# Fitting a nanobody to a Flavobacteriales acid protease

A surface that mixes hydrocarbon with charge poses a chemical problem: a binder must cover the nonpolar groups without leaving polar ones stripped of water and unpartnered. This site, on an acid protease from Flavobacteriales, combined a helix bearing nonpolar residues and a glutamate, strands rich in leucine and isoleucine, and loops carrying aspartates.

Target sequence: MSLSIYEQDPFIIKCSILKTKHLTCKISINGVEGLFLVDSGASNSCIEIESEKKFKLDKYKKSYSASGAAKEKFDVLKSKKVEISHEKIVVEKLNFLLIDMKPINTAINESESIIVDGILGADFLVKKKVVLDYKKLTMTF

Starting nanobody: QVQLVESGGGLVQAGGSLRLSCAASGFTGNVINKAWYRQAPGKEREWVAAIIRFLGETKYADSVKGRFTISRDNAKNTVYLQMNSLKPEDTAVYYCYVVSGTLYWGQGTQVTVSA

This is the structural model for those sequences.
């Protein structure tokens, strides 16, 4: 029996650190490079909703209904599974929430000339068992 | 079960104030941001104010800076929008917005500012 659980070298992605001390990294979505905020506190990864054409996203809407006396309906925009790659190697497929990144980008732009395309959240970071190295400024998996 | 219940809208004269509330339940923890958006008739929905968790900061659209204040009461899971010095161009339906695991919108509350 072979137990070769280390046949593949780990992926190492270089990150940059913002003045707010948050990491950003470059990854490709459907082969198109984007800049992503790394945030383990975000349950789901997100992409700027106006970047649908840029990243060749297939979106769908999921509607939720509130129960009881309140007749609330929630529409959620998500991508279908998209390829995440680094240096042309597909590392994962993931569904992204499509959100308005303007509030986040407004905050970042006040101190830096940077626009992020989205957030890599816990769904990616946990699934890939990512190690964030703040000394080397790398994301490894 | 997730619920967003907005209240506090109404008719107000220019220069007046209103306080909007959004009571939220079912998604404490793991919140990316909480925000208010607004939509005037015939226009696209626009961002107004946000509490951004990972920055620990509040941010505002230029059109409302200095007049509007977003705040939260975590014990009540409620987000507020204090709107001061209201102008007729602030007339819109105001929506509560939460990103937590997924995206949630409230039904909206109408704010009408008369000249």
């Amino acid at each position: 029996m072979s137990l070769s659980i280390y046949e593949q070298d780990p992926f190492i992605i270089k990150c940059s650190i913002l003045k707010t001390k948050h990491l950003t990294c470059k990854i490709s979505i459907n082969g198109v490079e984007g800049l992503f905020l790394v945030d383990s506190g975000a349950s789901n990864s997100c992409i700027e909703i106006e970047s649908e054409k840029k990243f060749k996203l297939d979106k769908y809407k999921k509607s939720y209904s509130a129960s009881g006396a309140a007749k609330e309906k929630f529409d959620v925009l998500k991508s279908k599974k998209v390829e995440i790659s680094h240096e042309k190697i597909v590392v994962e497929k993931l569904n992204f929430l499509l959100i308005d990144m303007k509030p986040i980008n407004t905050a970042i732009n006040e101190s830096e000339s940077i626009i992020v395309d989205g957030i890599l959240g816990a769904d990616f970071l946990v699934k890939k068992k990512v190690v964030l190295d703040y000394k080397k400024l790398t994301m490894t998996f | 079960q997730v619920q967003l219940v907005e209240s506090g809208g109404g008719l107000v004269q220019a220069g007046g104030s209103l306080r909007l509330s959004c009571a939220a339940s079912g998604f404490t923890g793991n919140v990316i941001n909480k925000a208010w958006y607004r939509q005037a008739p015939g226009k696209e929905r626009e961002w107004v104010a946000a509490i951004i968790r990972f920055l620990g900061e509040t941010k505002y659209a230029d059109s409302v800076k200095g007049r509007f204040t977003i705040s939260r009461d975590n014990a009540k899971n409620t987000v507020y929008l204090q709107m001061n010095s209201l102008k007729p161009e602030d007339t819109a339906v105001y929506y509560c917005y939460v990103v937590s695991g997924t995206l949630y919108w409230g039904q909206g509350t109408q704010v009408t500012v008369s000249a």

Numbering is sequential along each chain and follows no antibody scheme. All structures were computed, and each verdict reflects a predicted interface rather than a measured affinity.

Initially, the binder's CDR2 loop and framework Trp47 lay against the target helix, with CDR1 beside target Ala42 and CDR3 near target Phe74, Val76 and Ile99. Each step was made from, and compared with, the running best.

## Step 1: I52W+F54Y+Y97D+Y104Q

I52W+F54Y+Y97D+Y104Q greatly reduced predicted binding. Binder Ile52 had rested on target Pro103 and Ile104, and binder Phe54 on target His22, Leu37 and Ile104. The variant could not be placed reliably, so no single mutation could be blamed.

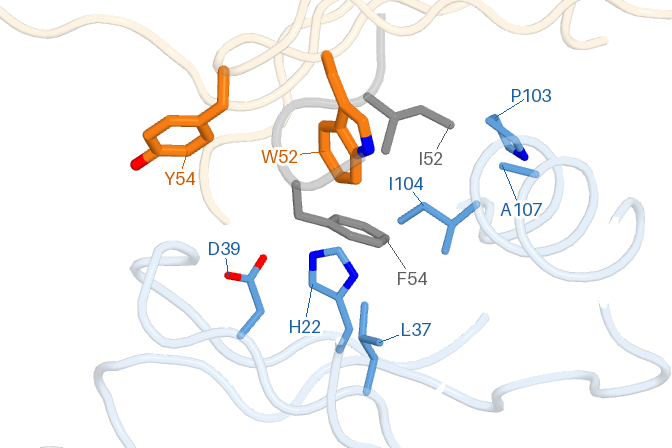
F54Y and I52W are overlaid on the earlier pose near target His22, Leu37 and Ile104, with old side chains gray, new ones orange and target residues blue. Throughout, dashed lines are the polar contacts of just the one model drawn; the description keeps to bonds found in a majority of the models.

## Step 2: I52L+F54L+L103G+Y104F

I52L+F54L+L103G+Y104F scored far below the starting design. It altered the same CDR2 pair, along with binder Leu103 and Tyr104, which had met target Val76 and Phe74 respectively. Lost nonpolar surface may have mattered, but the new binding geometry was uncertain.

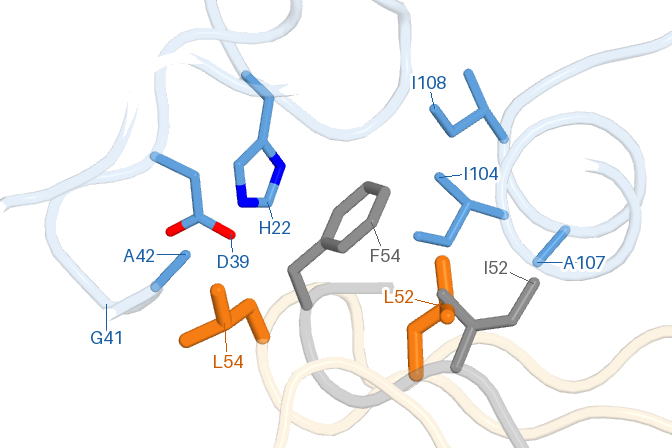
F54L and I52L are shown near target His22, Asp39 and Ile104.

## Step 3: I32E+Y104F

I32E+Y104F left predicted binding essentially unchanged and was not kept. Binder Glu32 preserved the contact with target Ala42 and added a hydrogen bond to the Ser43 backbone, while binder residue 104 lost its hold on target Phe74. Gain and loss may have cancelled.

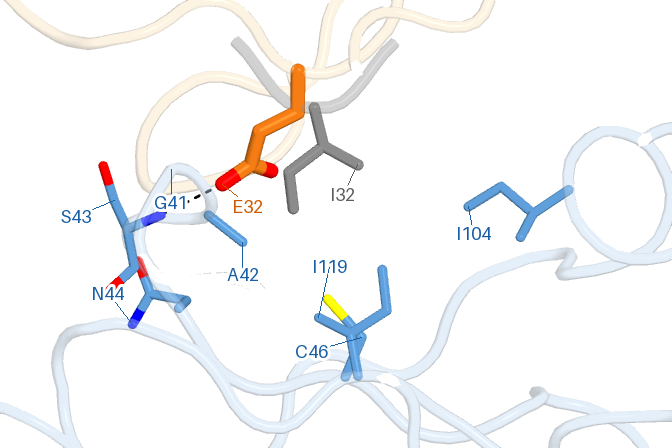
I32E is shown beside target Ala42 and Ser43.

## Step 4: E57K+G101S

E57K+G101S improved predicted binding and became the running best. Binder Glu57 had lacked a stable partner, whereas Lys57 formed a salt bridge with target Glu110. Binder Ser101, like the glycine before it, only grazed target Asn44 and Leu97, and binder Leu103 lost contact with target Val76. Reversing a negative charge near a carboxylate was a plausible benefit, although neither mutation was tested alone.

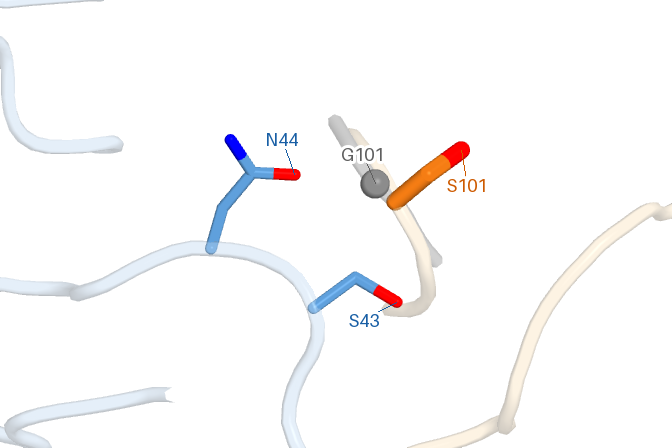
G101S is shown beside target Ser43 and Asn44.

## Step 5: L55F

L55F was predicted to be harmless, but brought no clear gain and was dropped. Binder Leu55 had touched target Thr20 and Ala107; the larger ring also reached Leu18, His22, Ile104 and Ile108. Losses elsewhere, including binder Phe54's contact with target Ile104, may have offset the wider coverage.

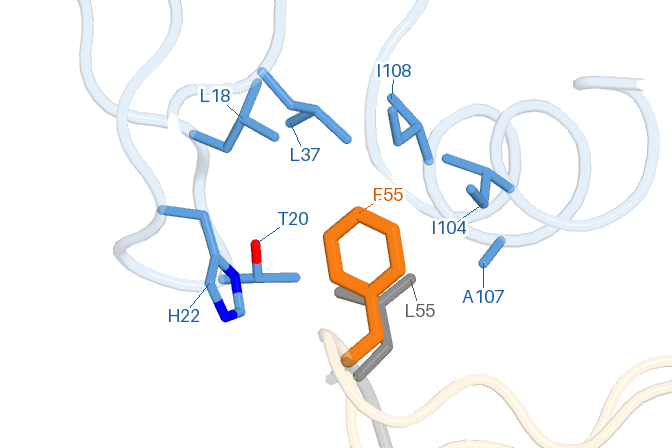
L55F is shown among target Leu18, Thr20, His22 and Ile108.

## Step 6: N33R+L103F

With N33R+L103F, the modelled interface deteriorated sharply. Binder Asn33 had skimmed target Pro103 and Ile104, while binder Leu103 had leaned on target Leu97 and Ile99. A charge beside the first nonpolar patch or a rigid ring in the second might have fitted poorly, but no dependable pose emerged to distinguish these ideas.

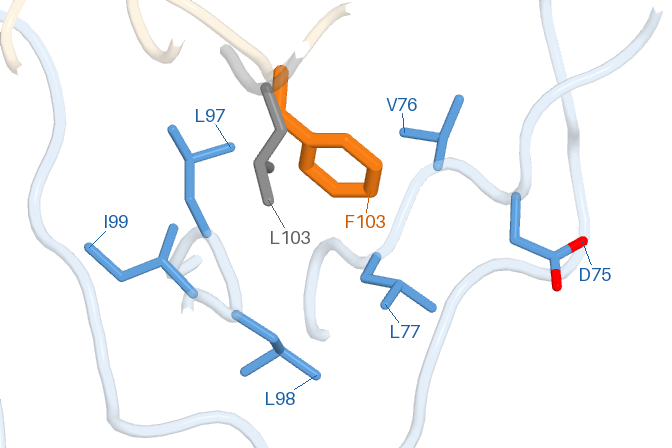
L103F is shown near target Val76, Leu97 and Ile99.

## Step 7: S101L

S101L scored about level with the running best and was set aside. Despite its bulk, binder Leu101 only brushed target Ser43, Asn44 and Leu97, suggesting that this position offered little surface to bury.

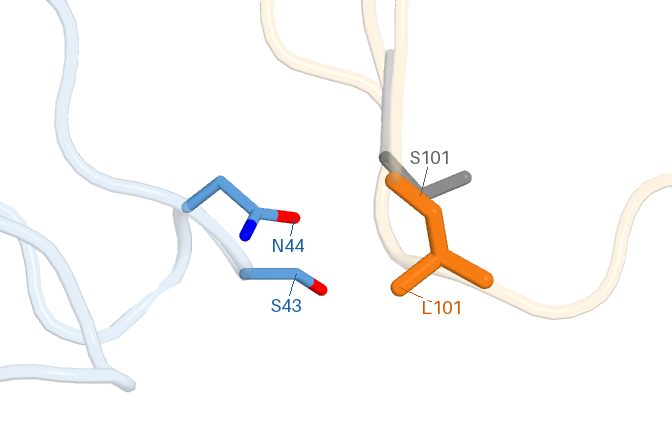
S101L is shown next to target Ser43 and Asn44.

## Step 8: G29V+K57R

The G29V+K57R variant was predicted to bind more weakly. Binder Arg57 preserved the salt bridge to target Glu110. However, binder Val29 lost glycine's faint contact with target Ser43, and binder Asn30 lost its hydrogen bond to the target Gly41 backbone. Replacing a flexible glycine may have disturbed CDR1, though arginine could also have contributed.

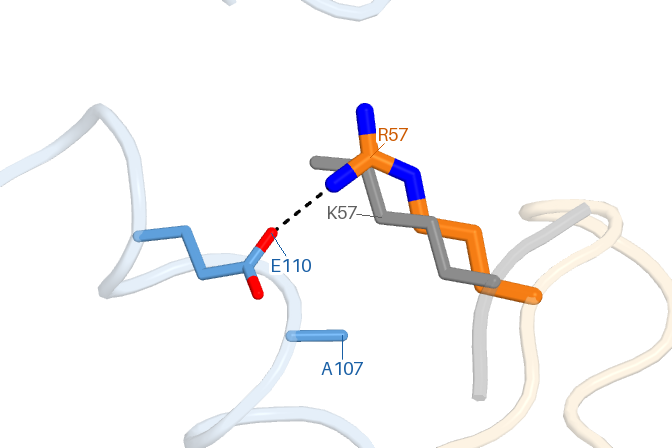
K57R is shown with target Ala107 and Glu110.

## Step 9: V31I+F54N

V31I+F54N reduced predicted binding. Binder Val31 had made no lasting contact, whereas Phe54 had supplied nonpolar contacts and a backbone hydrogen bond to target His22. That made position 54 the likelier cause, but the variant's placement was too uncertain to confirm it.

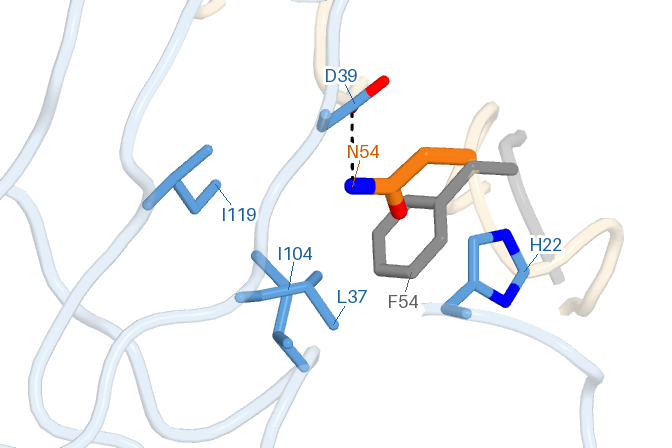
F54N is shown among target His22, Leu37 and Asp39.

## Step 10: I52Y+L103I

I52Y+L103I was predicted to be harmful. Binder Tyr52 still met target Pro103 and Ile104, but binder residue 103 traded target Leu97 and Ile99 for Val76. The nanobody shifted, gaining some contacts while its Tyr37 and Trp47 parted from target Asp100 and Lys102 respectively. Either change in side-chain shape could have driven the movement.

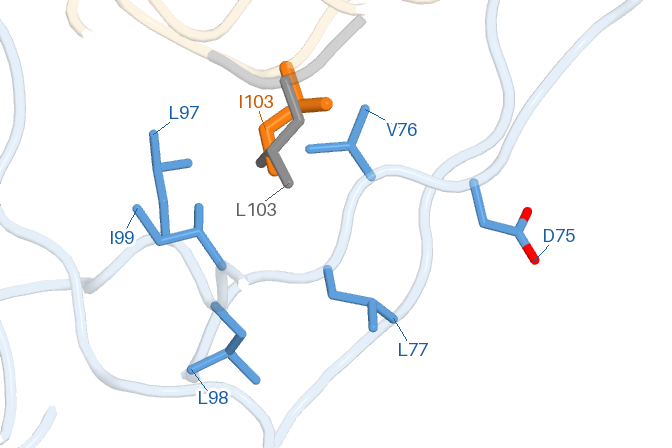
L103I is shown near target Val76, Leu97 and Ile99.

## Step 11: N33M

N33M greatly improved predicted binding and became the running best. Where binder Asn33 had only skimmed the helix, methionine settled against target Pro103. A flexible nonpolar chain probably suited the proline ring better than an amide that prefers water. The gain came even though this model lacked the salt bridge from binder Lys57 to target Glu110.

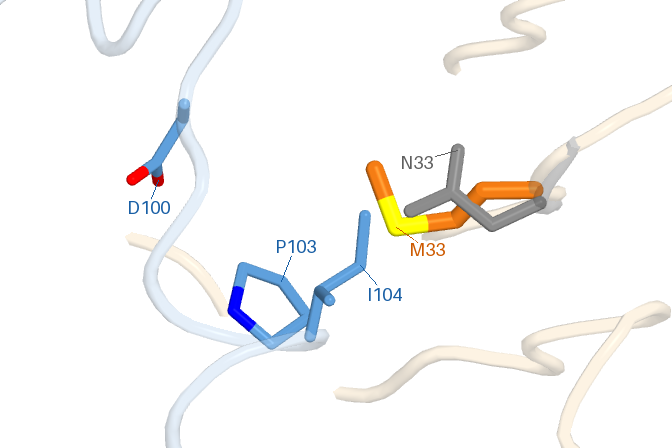
N33M is shown beside target Asp100, Pro103 and Ile104.

## Step 12: I52V+L55N

I52V+L55N scored below the new running best. The shorter binder Val52 kept target Pro103 but lost Ile104. Binder Leu55 had lain against target Thr20 and His22, whereas asparagine made only glancing contacts. These losses apparently outweighed a salt bridge gained between binder Arg53 and target Asp39.

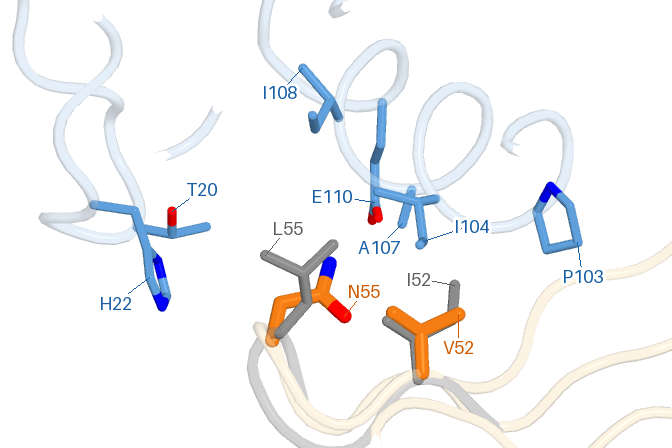
L55N and I52V are shown with target Thr20, His22, Pro103 and Ile104.

## Step 13: N30R

After N30R, predicted binding was about the same, so asparagine stayed. Binder Arg30 replaced a hydrogen bond to the target Gly41 backbone with close packing against that residue, seemingly an even exchange.

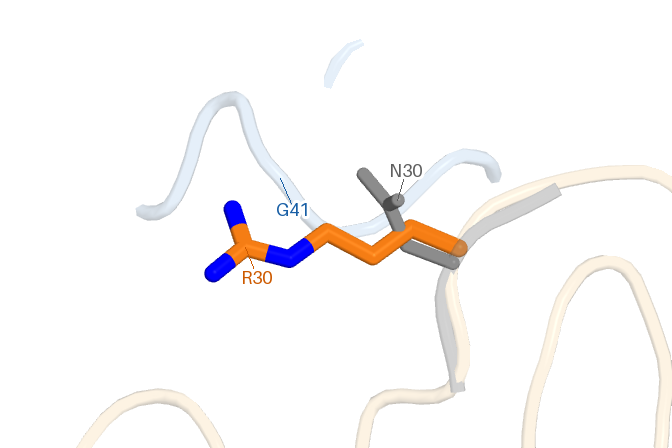
N30R is shown beside target Gly41.

## Step 14: S101A+Y104F

S101A+Y104F was predicted to be neutral and was not adopted. Binder residue 101 remained at the fringe of target Ser43, Asn44 and Leu97, and binder residue 104 gave up only a marginal contact with target Phe74. Neither hydroxyl appeared important.

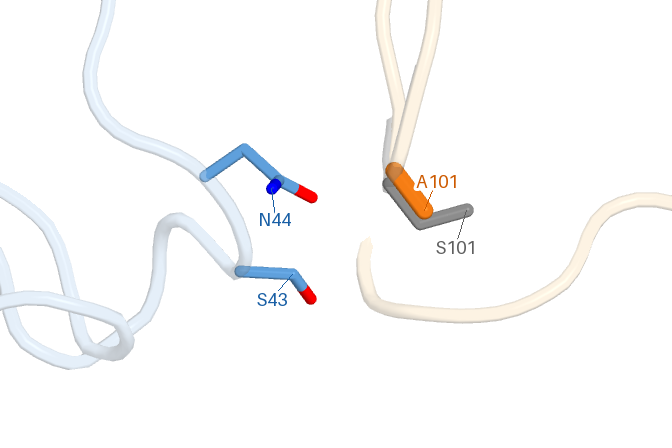
S101A is shown near target Ser43 and Asn44.

## Step 15: I52P

I52P severely reduced predicted binding. Binder Pro52 scarcely reached target Pro103 and Ile104, which isoleucine had covered, and gains at binder Arg53 and Leu55 did not compensate. Proline's short reach and constrained backbone probably both counted against it.

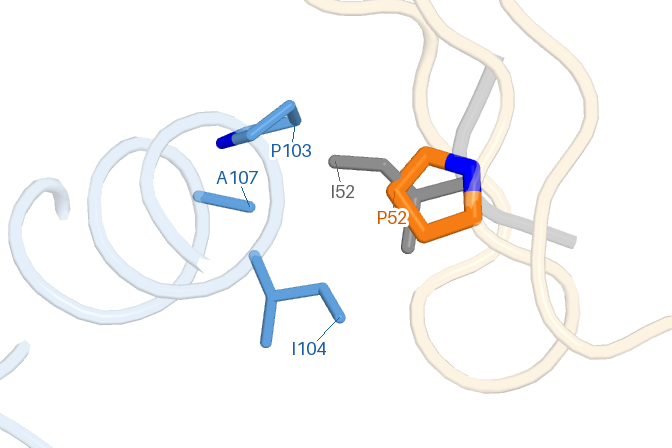
I52P is shown facing target Pro103, Ile104 and Ala107.

## Step 16: N30R+F54T+T102G+L103P

N30R+F54T+T102G+L103P improved the modelled interface and was carried forward. Binder Thr54 gave up the ring's contacts with target Ile104 and Ile119, but retained Leu37 and the backbone hydrogen bond to His22, and added a hydrogen bond to Asp39. Next door, binder Arg53 gained a salt bridge to target Asp39 and a hydrogen bond to the Gly41 backbone. Threonine's hydroxyl and methyl may have suited this mixed surface in a way that asparagine's amide did not.

Meanwhile, binder Arg30 lay against target Gly41 and made a backbone hydrogen bond to Ser43. Binder Pro103 met target Leu97 as well as Ile99, while binder Gly102 stayed peripheral. N30R alone had been neutral, but the credit could not be divided further.

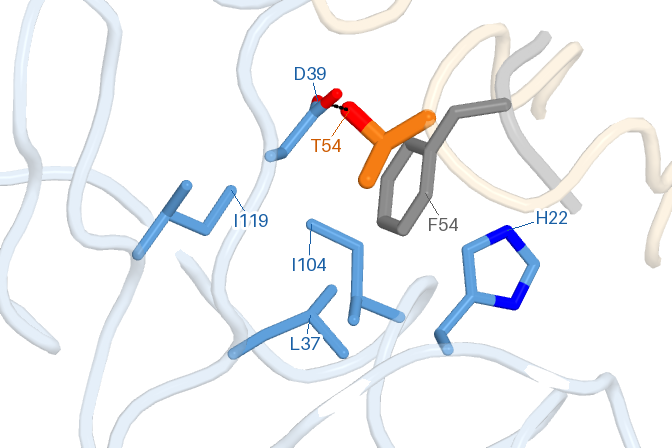
F54T is shown among target His22, Leu37 and Asp39.

## Step 17: G29L+L55W+K57T+P103M

The G29L+L55W+K57T+P103M variant was predicted to bind much more weakly. Binder Trp55 added target Thr20 and Ala107 to leucine's contacts, and binder Leu29 remained marginal. However, binder Thr57 lost the salt bridge to target Glu110, binder Met103 left target Leu97 and Ile99 for Leu77, and binder Arg53 released target Asp39 and Gly41. The extra aromatic surface apparently could not repay these losses.

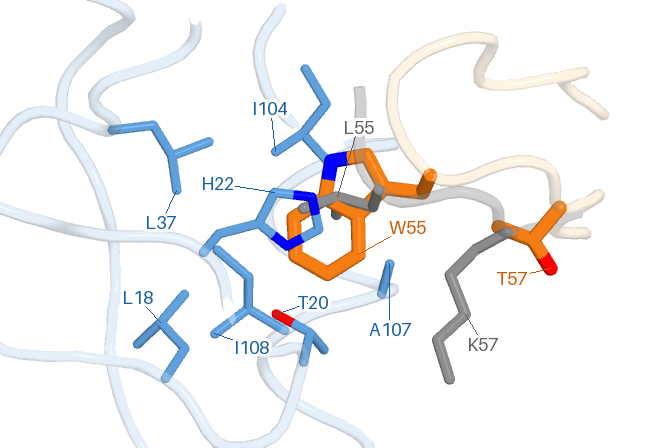
L55W and K57T are shown near target Thr20, His22, Ala107 and Ile108.

## Step 18: Y97F+V99T+S101G+G102A

Y97F+V99T+S101G+G102A scored far below the running best. Lacking a hydroxyl, binder Phe97 lost the hydrogen bond to the target Asp100 backbone. The more polar binder Thr99 no longer held target Ile99, and binder Pro103 also came away from that strand. Binder residues 101 and 102 touched only lightly before and after, making Y97F and V99T the likelier causes.

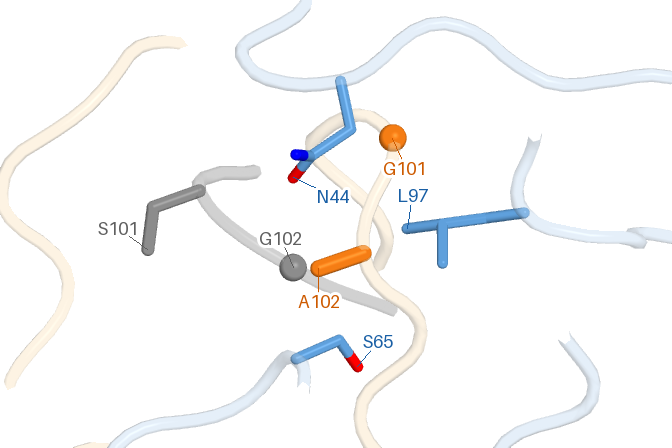
S101G and G102A are shown near target Asn44, Ser65 and Leu97, with the old binder overlaid on the new pose.

## The resulting design

The overall best came from step 16 and carried N30R+N33M+F54T+E57K+G101S+T102G+L103P. It scored far above the start, with a confidently predicted interface.

Final sequence: QVQLVESGGGLVQAGGSLRLSCAASGFTGRVIMKAWYRQAPGKEREWVAAIIRTLGKTKYADSVKGRFTISRDNAKNTVYLQMNSLKPEDTAVYYCYVVSSGPYWGQGTQVTVSA

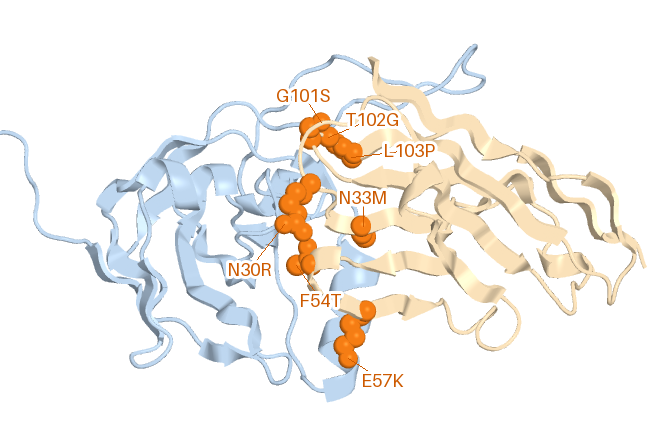
The whole complex is shown with the target pale blue, the binder pale orange and side chains that differ from the start as orange spheres.

## What this target wants from a binder

The predictions favored nonpolar cover for target Pro103 and Ile104, supplied by binder Met33 and Ile52. Single mutations supported both choices, and every variant that replaced Ile52 scored lower. Binder Trp47 and Leu55 extended the cover along the helix, while the compact binder Val99 and Pro103 met the strand at target Ile99.

The favored design also gave the target's acids partners: binder Lys57 and Lys59 for Glu110, binder Arg53 and Thr54 for Asp39, and binder Tyr37 and Tyr97 for Asp100. This evidence was less direct, resting on modelled contacts and combined mutations. Binder positions 101 and 104 tolerated some variation.

The predictions argued against shrinking or enlarging binder residue 52 and, more tentatively, against charge at 33, polar side chains at 55 or 99, replacing Gly29, and removing the Tyr97 hydroxyl. They favored matching each patch's shape and polarity over simply adding bulk.